# A nanobody against a subtilisin-like protease fibronectin type-III domain

A lysine on a loop of the target offers a binder both a positive charge and a long hydrocarbon stem. It sits beside strands rich in valine and isoleucine, in a subtilisin-like protease fibronectin type-III domain-containing protein from malvids. The binder is a nanobody, and every structure and binding effect described here is computed, not measured.

Target sequence: MGEFTCLPNAAIGGSELNYPSFAANFRGGVQNGRLEYKRTVTNVGSLTSSYAVQVEVSKGVSVIVKPKILSFSKLGQKLSYKVTIVGKSKRSSDSSFGSLTWVSEKYRVRSPIAITWQ

Starting nanobody: EVQLVESGGGLVQPGGSLRLSCAASGFTPILFAMAWFRQAPGKEREGVSGINTRTGRTYYADSVKGRFTISSDNAKNTVYLQMNSLRPEDTAVYYCARGTPTISNGVIEDDFLYWGKGTLVTVSS

Computed backbone of the complex, before any changes:
């Protein structure tokens, strides 16, 4: 079974920041592991804006984000997204790193992804 | 409204070459991934190649590595697939798609939001 990171509401559209990470901890030697996260973000930037997700991870890890686009139509609007991290079985002490970035025309909001097998 | 129009399909002999084009229209400034998928009769649609048009990073399915090359012309909002050394098993309808730049996971349908109508490629002797 994996681990999780529970994060408070994050702001999108402000100064560039490193957002809180996603941390997944799978058991080594187990078949594929799977963890789900839900995040809620608040628009504090432009009145309207659209963000598309960009994910970078190594082989053996899948990260599924839904929805793929967050579209804000007003300041203070809150939207949520779901992140599913699936990791192929690896031996204990392995790790993998990546990132999840919400990209708009003006802003990029990056969340590091850290995955460990124990 | 986003539209994707494929062209360049046709009939070609084994060992031949074709160049597919995908012209994108409509504005999607935050969707940096463009990809080619294909679907052969009776089979599931599979990812063939993809490109992050902002960074230039590319992906190729193992079955096409060394034979196919994806490229982009950002000024024309157009992506190309140069297909060399074609084989009968490359016969399929080829679809252009646009989506999020998650190409490091491979080219998978869930990452793509907009799809063309497809162009037929037939490789036959």
């Amino acid at each position: 079974m994996g681990e999780f990171t529970c994060l408070p509401n994050a702001a999108i559209g402000g100064s560039e920041l490193n957002y809180p990470s996603f941390a997944a901890n799978f058991r080594g030697g187990v078949q594929n592991g799977r963890l789900e996260y839900k995040r809620t973000v608040t628009n504090v930037g432009s009145l309207t804006s659209s963000y598309a997700v960009q994910v970078e991870v190594s082989k053996g890890v899948s990260v599924i984000v839904k929805p793929k686009i967050l579209s804000f139509s007003k300041l203070g609007q809150k939207l949520s997204y779901k992140v599913t991290i699936v990791g192929k079985s690896k031996r204990s002490s392995d790790s993998s790193f990546g990132s999840l970035t919400w990209v708009s025309e003006k802003y990029r909001v990056r969340s590091p992804i850290a995955i460990t097998w124990q | 409204e986003v539209q994707l129009v494929e062209s360049g399909g046709g009939l070609v002999q084994p060992g031949g070459s074709l160049r597919l084009s995908c012209a994108a229209s409509g504005f999607t400034p935050i969707l940096f991934a463009m990809a080619w998928f294909r679907q052969a009769p009776g089979k599931e649609r599979e990812g063939v190649s993809g490109i992050n048009t902002r960074t230039g990073r590319t992906y190729y399915a193992d079955s096409v590595k060394g034979r196919f090359t994806i490229s982009s012309d950002n000024a024309k909002n157009t992506v190309y697939l140069q297909m060399n050394s074609l084989r009968p098993e490359d016969t399929a309808v080829y679809y252009c798609a646009r989506g999020t730049p998650t190409i490091s996971n491979g080219v998978i349908e869930d990452d793509f939001l907009y799809w063309g109508k497809g162009t037929l490629v037939t490789v036959s002797s």

Numbering runs sequentially along each chain, not by an antibody scheme. The nanobody's CDR1 loop lies against target residues including Ala52 and Val103, while CDR3 runs past the target's Val55 and pairs its Asp111 with that lysine, Lys68. Mutations always refer to the binder, and each mutant is made from, and compared with, the best design so far.

## 1. F32L and T100V

Phe32 in CDR1 rests on the target's Val103, while Thr100 in CDR3 only grazes its Ala52, Val53 and Lys68. If F32L and T100V are applied together, predicted binding goes up, and both are kept.

Leu32 still meets Val103, and Val100 settles against Val53 and Lys68. New hydrogen bonds join binder Asn52 to target Gln54, and the backbone of binder Pro101 to that of target Val55. Swapping a hydroxyl for a methyl plausibly suits these hydrocarbon surfaces, but neither mutation can be credited alone.

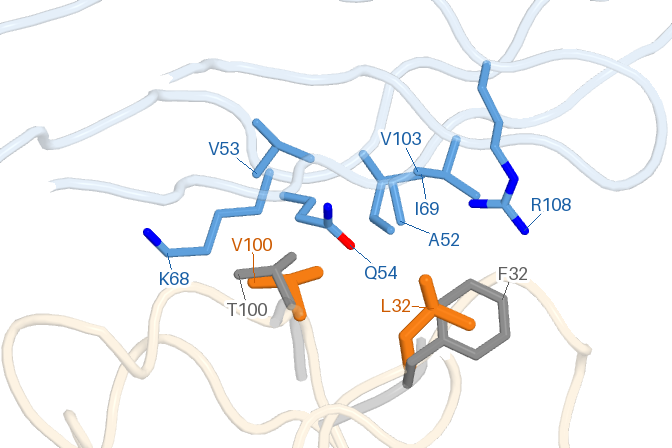
F32L and T100V near target Val53, Lys68 and Val103, with old side chains gray, new ones orange and target residues blue. Only one of the repeated predictions is pictured each time, with dashes for its possible hydrogen bonds; the description keeps to bonds found in a majority of the models.

## 2. N105L

Asn105 in CDR3 lies against the target's Ser62. N105L is predicted to weaken binding sharply, leaving no reliable pose. Leucine's side chain cannot hydrogen-bond, which may matter beside a serine and exposed backbone.

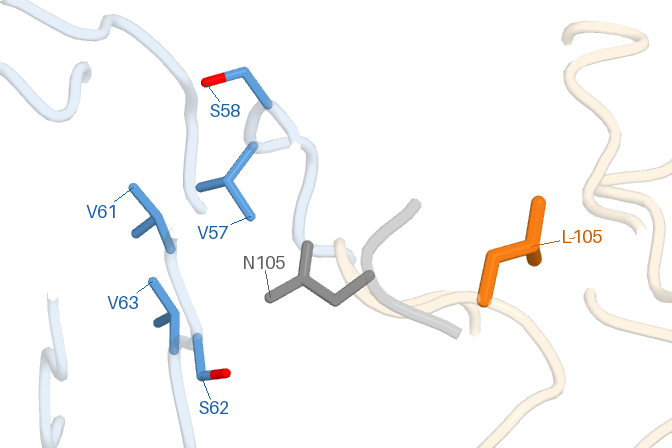
N105L, overlaid on the earlier pose, near target Ser62 and Val63.

## 3. L32Y

Leu32 touches the target's Val103. The L32Y variant will presumably bind far more weakly, and it finds no convincing placement. Phenylalanine fitted here in the starting design, so the added hydroxyl, or a ring in the adjusted interface, may be the difficulty.

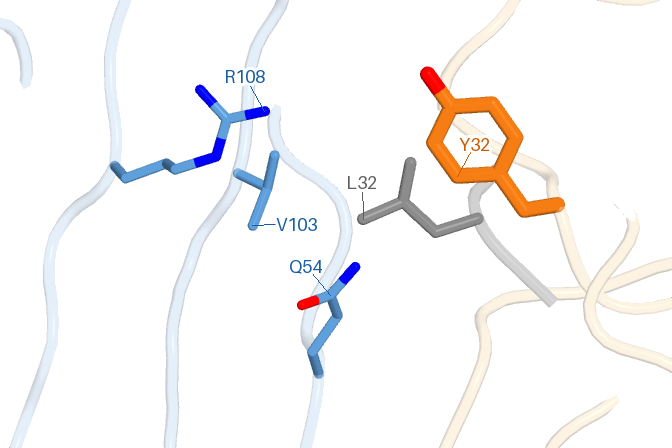
L32Y beside target Gln54, Val103 and Arg108.

## 4. L31R

Leu31 in CDR1 now only brushes the target's Ala52 and Ile69. If L31R is applied, predicted binding drops steeply and the pose becomes uncertain. A charge may be unwelcome beside these nonpolar residues, or leucine's particular shape may support the loop.

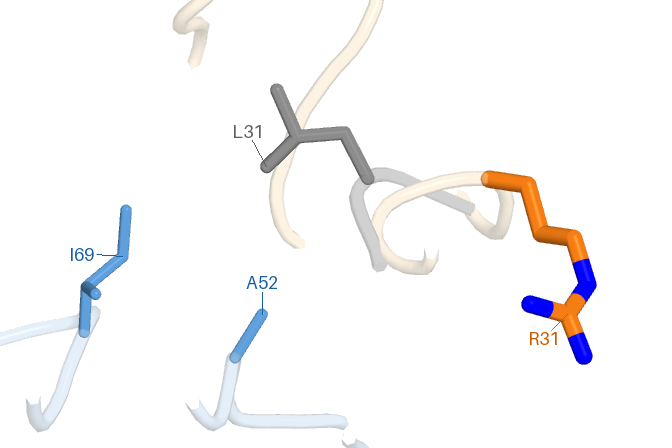
L31R near target Ala52 and Ile69.

## 5. R57S and T102I

Arg57 in CDR2 forms a salt bridge with the target's Glu56, and Thr102 in CDR3 leans on its Val55. Together, R57S and T102I greatly weaken predicted binding, with no dependable pose. Serine gives up both charge and reach, while isoleucine trades a hydroxyl for bulk; either could be responsible.

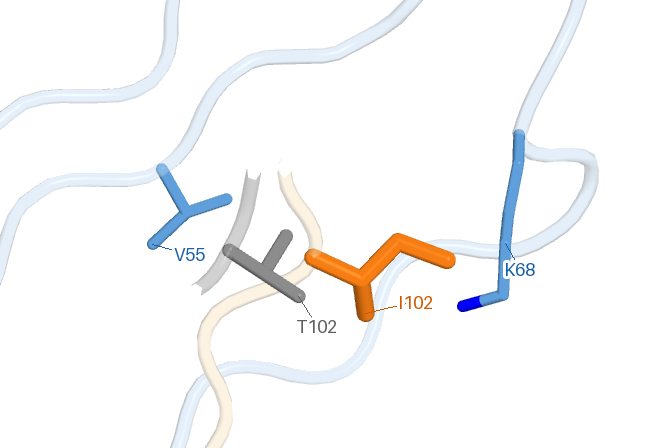
T102I, overlaid on the earlier pose, near target Val55 and Lys68.

## 6. I30Y

Ile30 in CDR1 nestles among the target's Ser50, Tyr51, Ala52 and Ser104. The I30Y variant is expected to bind much more weakly, and its placement is unresolved. A rigid ring probably overfills a spot that suits a compact branched side chain.

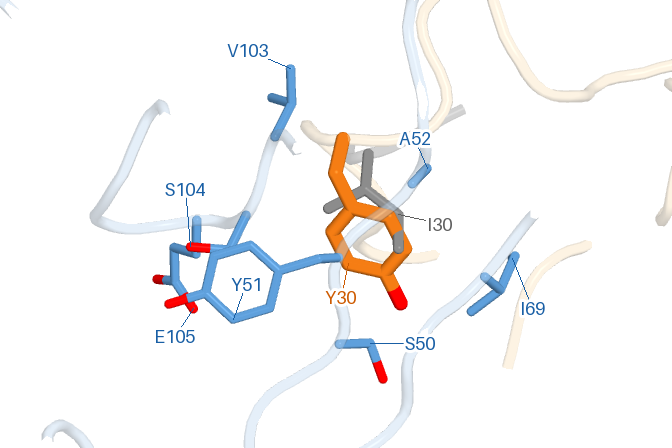
I30Y among target Ser50, Tyr51, Ala52 and Ser104.

## 7. L113M

Leu113 in CDR3 sits against the target's Ile69. If L113M is applied, modelled binding goes up, and this mutant becomes the best design so far.

Met113 contacts the target's Lys68 instead, and binder Pro101 gains a contact with target Val53. The flexible, unbranched methionine may let CDR3 settle more closely.

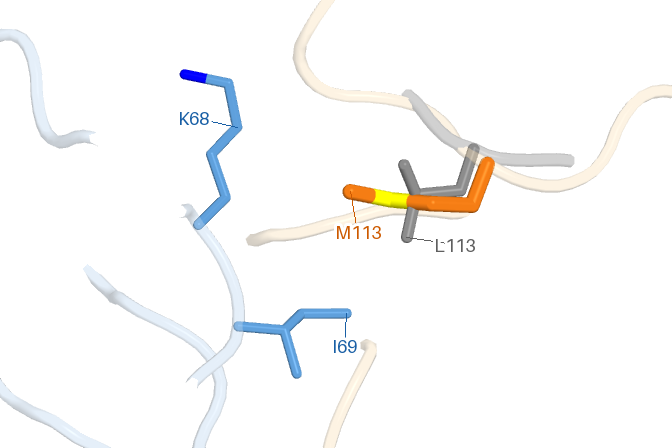
L113M beside target Lys68 and Ile69.

## 8. N52Y

Asn52 in CDR2 hydrogen-bonds to the target's Gln54. N52Y is predicted to weaken binding severely, and no credible pose emerges. Tyrosine can also hydrogen-bond, but its hydroxyl lies much farther out, so it probably cannot replace the short amide.

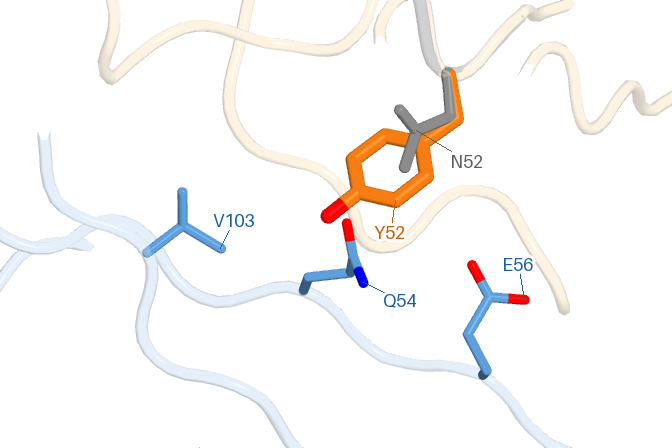
N52Y, overlaid on the earlier pose, near target Gln54 and Glu56.

## 9. V100T and T102L

Val100 presses on the target's Lys68, and Thr102 on its Val55. The variant with V100T and T102L will presumably bind far more weakly, and it lacks a trustworthy pose. Both mutants that enlarge Thr102 fare badly, suggesting limited room or a useful hydroxyl, but each carries a second mutation. Here that second mutation also reverses part of the first mutant.

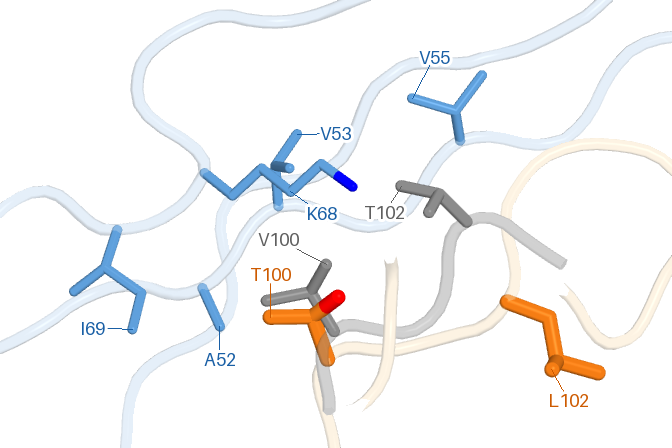
V100T and T102L near target Val53, Val55 and Lys68.

## 10. D111N

Asp111 lies along the target's Lys68 and forms a salt bridge with it. If D111N is applied, predicted binding goes down.

The pose shifts, and Asn111 instead touches target Gln54 and hydrogen-bonds to the backbone of target Val55. Binder Val100 and Pro101 find new contacts, but binder Asn52 loses its bond to Gln54, and binder Phe27 leaves target Glu105. Since asparagine is nearly the same size as aspartate, the charge probably helps hold the nanobody in register.

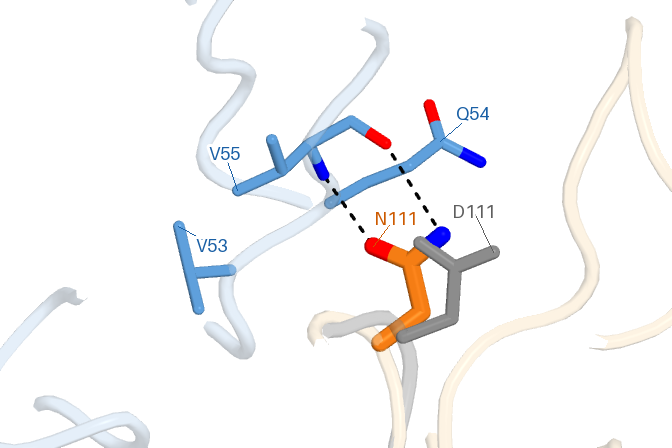
D111N, with the old binder overlaid on the new pose, near target Val53, Gln54 and Val55.

## 11. P101A

Pro101 in CDR3 touches the target's Val53 and Gln54 and makes a backbone hydrogen bond with its Val55. P101A strengthens predicted binding and is carried forward.

Ala101 gives up Val53 but keeps Gln54 and the backbone bond, while binder Asn105 gains a contact with target Ser62. Removing proline's ring may free the loop to lie more comfortably along the strand.

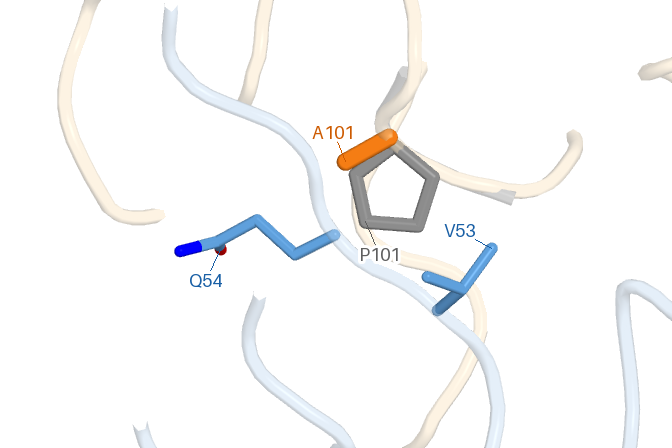
P101A beside target Val53 and Gln54.

## 12. I30L

Ile30 now contacts the target's Ser50, Ala52 and Ser104. The I30L variant is expected to show weaker binding than the best design so far.

Leu30 keeps the serines but loses Ala52. As the two side chains are isomers, the fit seems to depend on isoleucine's branch close to the backbone, which tyrosine also lacks.

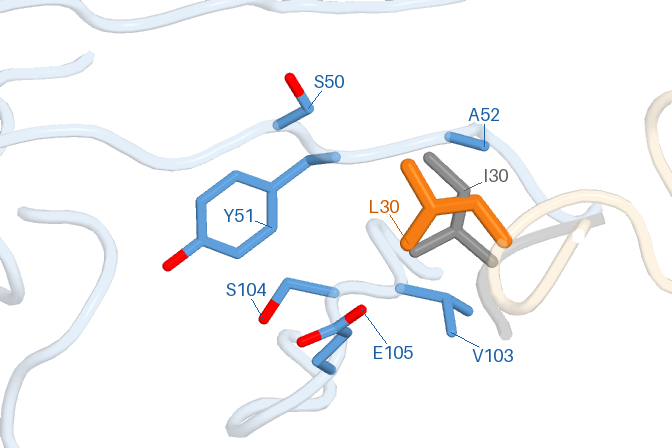
I30L among target Ser50, Ala52 and Ser104.

## 13. L31I

Leu31 makes only glancing contact with the target's Ala52. If L31I is applied, computed binding falls a long way.

Ile31 just grazes the target's Ile69, and such faint contacts do not explain the loss. With arginine also disfavored, leucine may matter chiefly for the shape of CDR1.

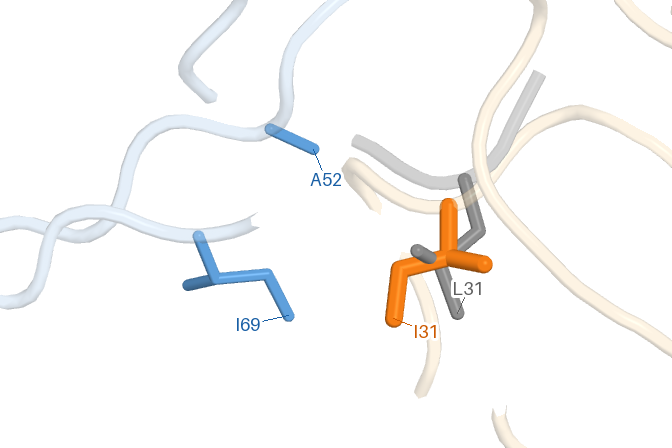
L31I near target Ala52 and Ile69.

## 14. D110N

Asp110 in CDR3 hardly reaches the target's Lys68. D110N is predicted to weaken binding drastically, leaving no settled pose. Direct contact does not account for this, though the charge might attract the lysine from a distance or organize the loop.

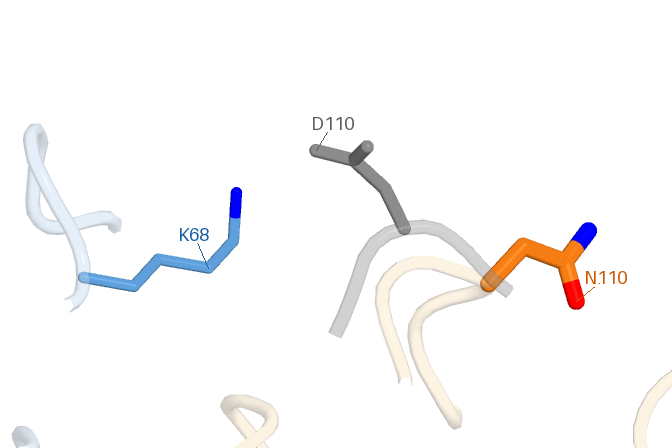
D110N, overlaid on the earlier pose, near target Lys68.

## 15. R57Y

Arg57 makes its salt bridge with the target's Glu56. The R57Y variant will presumably bind on par with the best design so far, and it is not adopted.

Tyr57 lies against Glu56, and binder Thr55 now touches that glutamate too. Packing apparently compensates for the salt bridge, so lost charge alone is unlikely to explain the earlier mutant containing R57S.

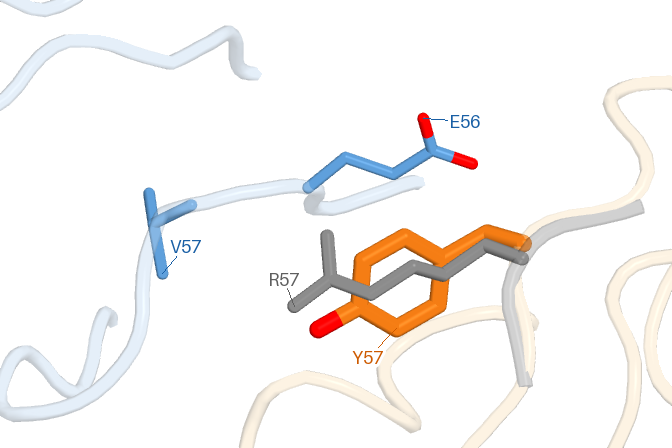
R57Y beside target Glu56 and Val57.

## 16. L32V

Leu32 still rests on the target's Val103. If L32V is applied, predicted binding goes down sharply.

Val32 loses Val103 and only skims target Gln54, while binder Asp111 stops packing against target Lys68. Valine is probably too short to span a gap that leucine and phenylalanine both bridge.

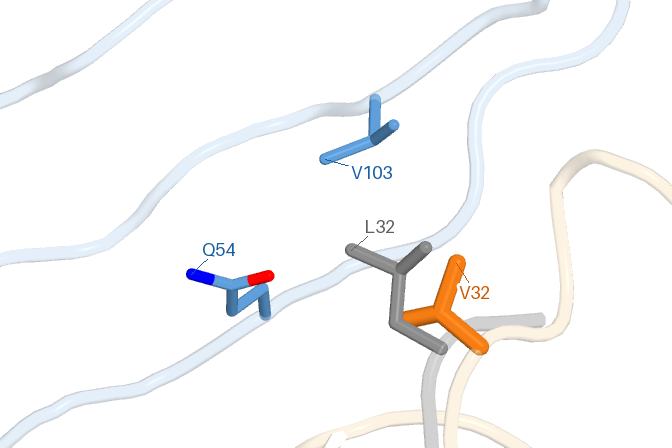
L32V near target Gln54 and Val103.

## The overall best design

The best design carries F32L, T100V, P101A and L113M. It is predicted to bind far better than the starting nanobody, although its modelled interface is only moderately certain. Met113 makes no clear target contact in this last model, so its benefit may be indirect.

Final nanobody: EVQLVESGGGLVQPGGSLRLSCAASGFTPILLAMAWFRQAPGKEREGVSGINTRTGRTYYADSVKGRFTISSDNAKNTVYLQMNSLRPEDTAVYYCARGVATISNGVIEDDFMYWGKGTLVTVSS

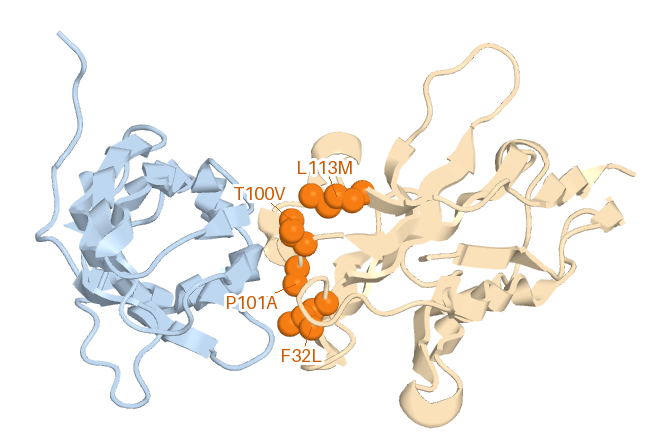
The final complex, with the target pale blue, the binder pale orange and the side chains that differ from the start as orange spheres.

## What this target wants from a binder

Around the target's Lys68, the predictions favor aspartates at binder positions 110 and 111, with valine at 100 and methionine at 113. Along the target's Gln54 and Val55, they favor a short hydrogen-bonding Asn52 and a small Ala101 whose backbone pairs with the strand. Binder Thr102 and Asn105 are best left polar, though the evidence for Thr102 comes only from paired mutations.

In CDR1, the preference is for precise aliphatic shapes: Ile30 against the target's Ala52, Leu31 beside it, and Leu32 reaching the target's Val103. Binder position 57 accepts either arginine or tyrosine against the target's Glu56.

The predictions argue against tyrosine at binder positions 30, 32 and 52, against neutralizing either aspartate, and against shortening or rebranching the CDR1 side chains, even one that seems hardly to touch the target.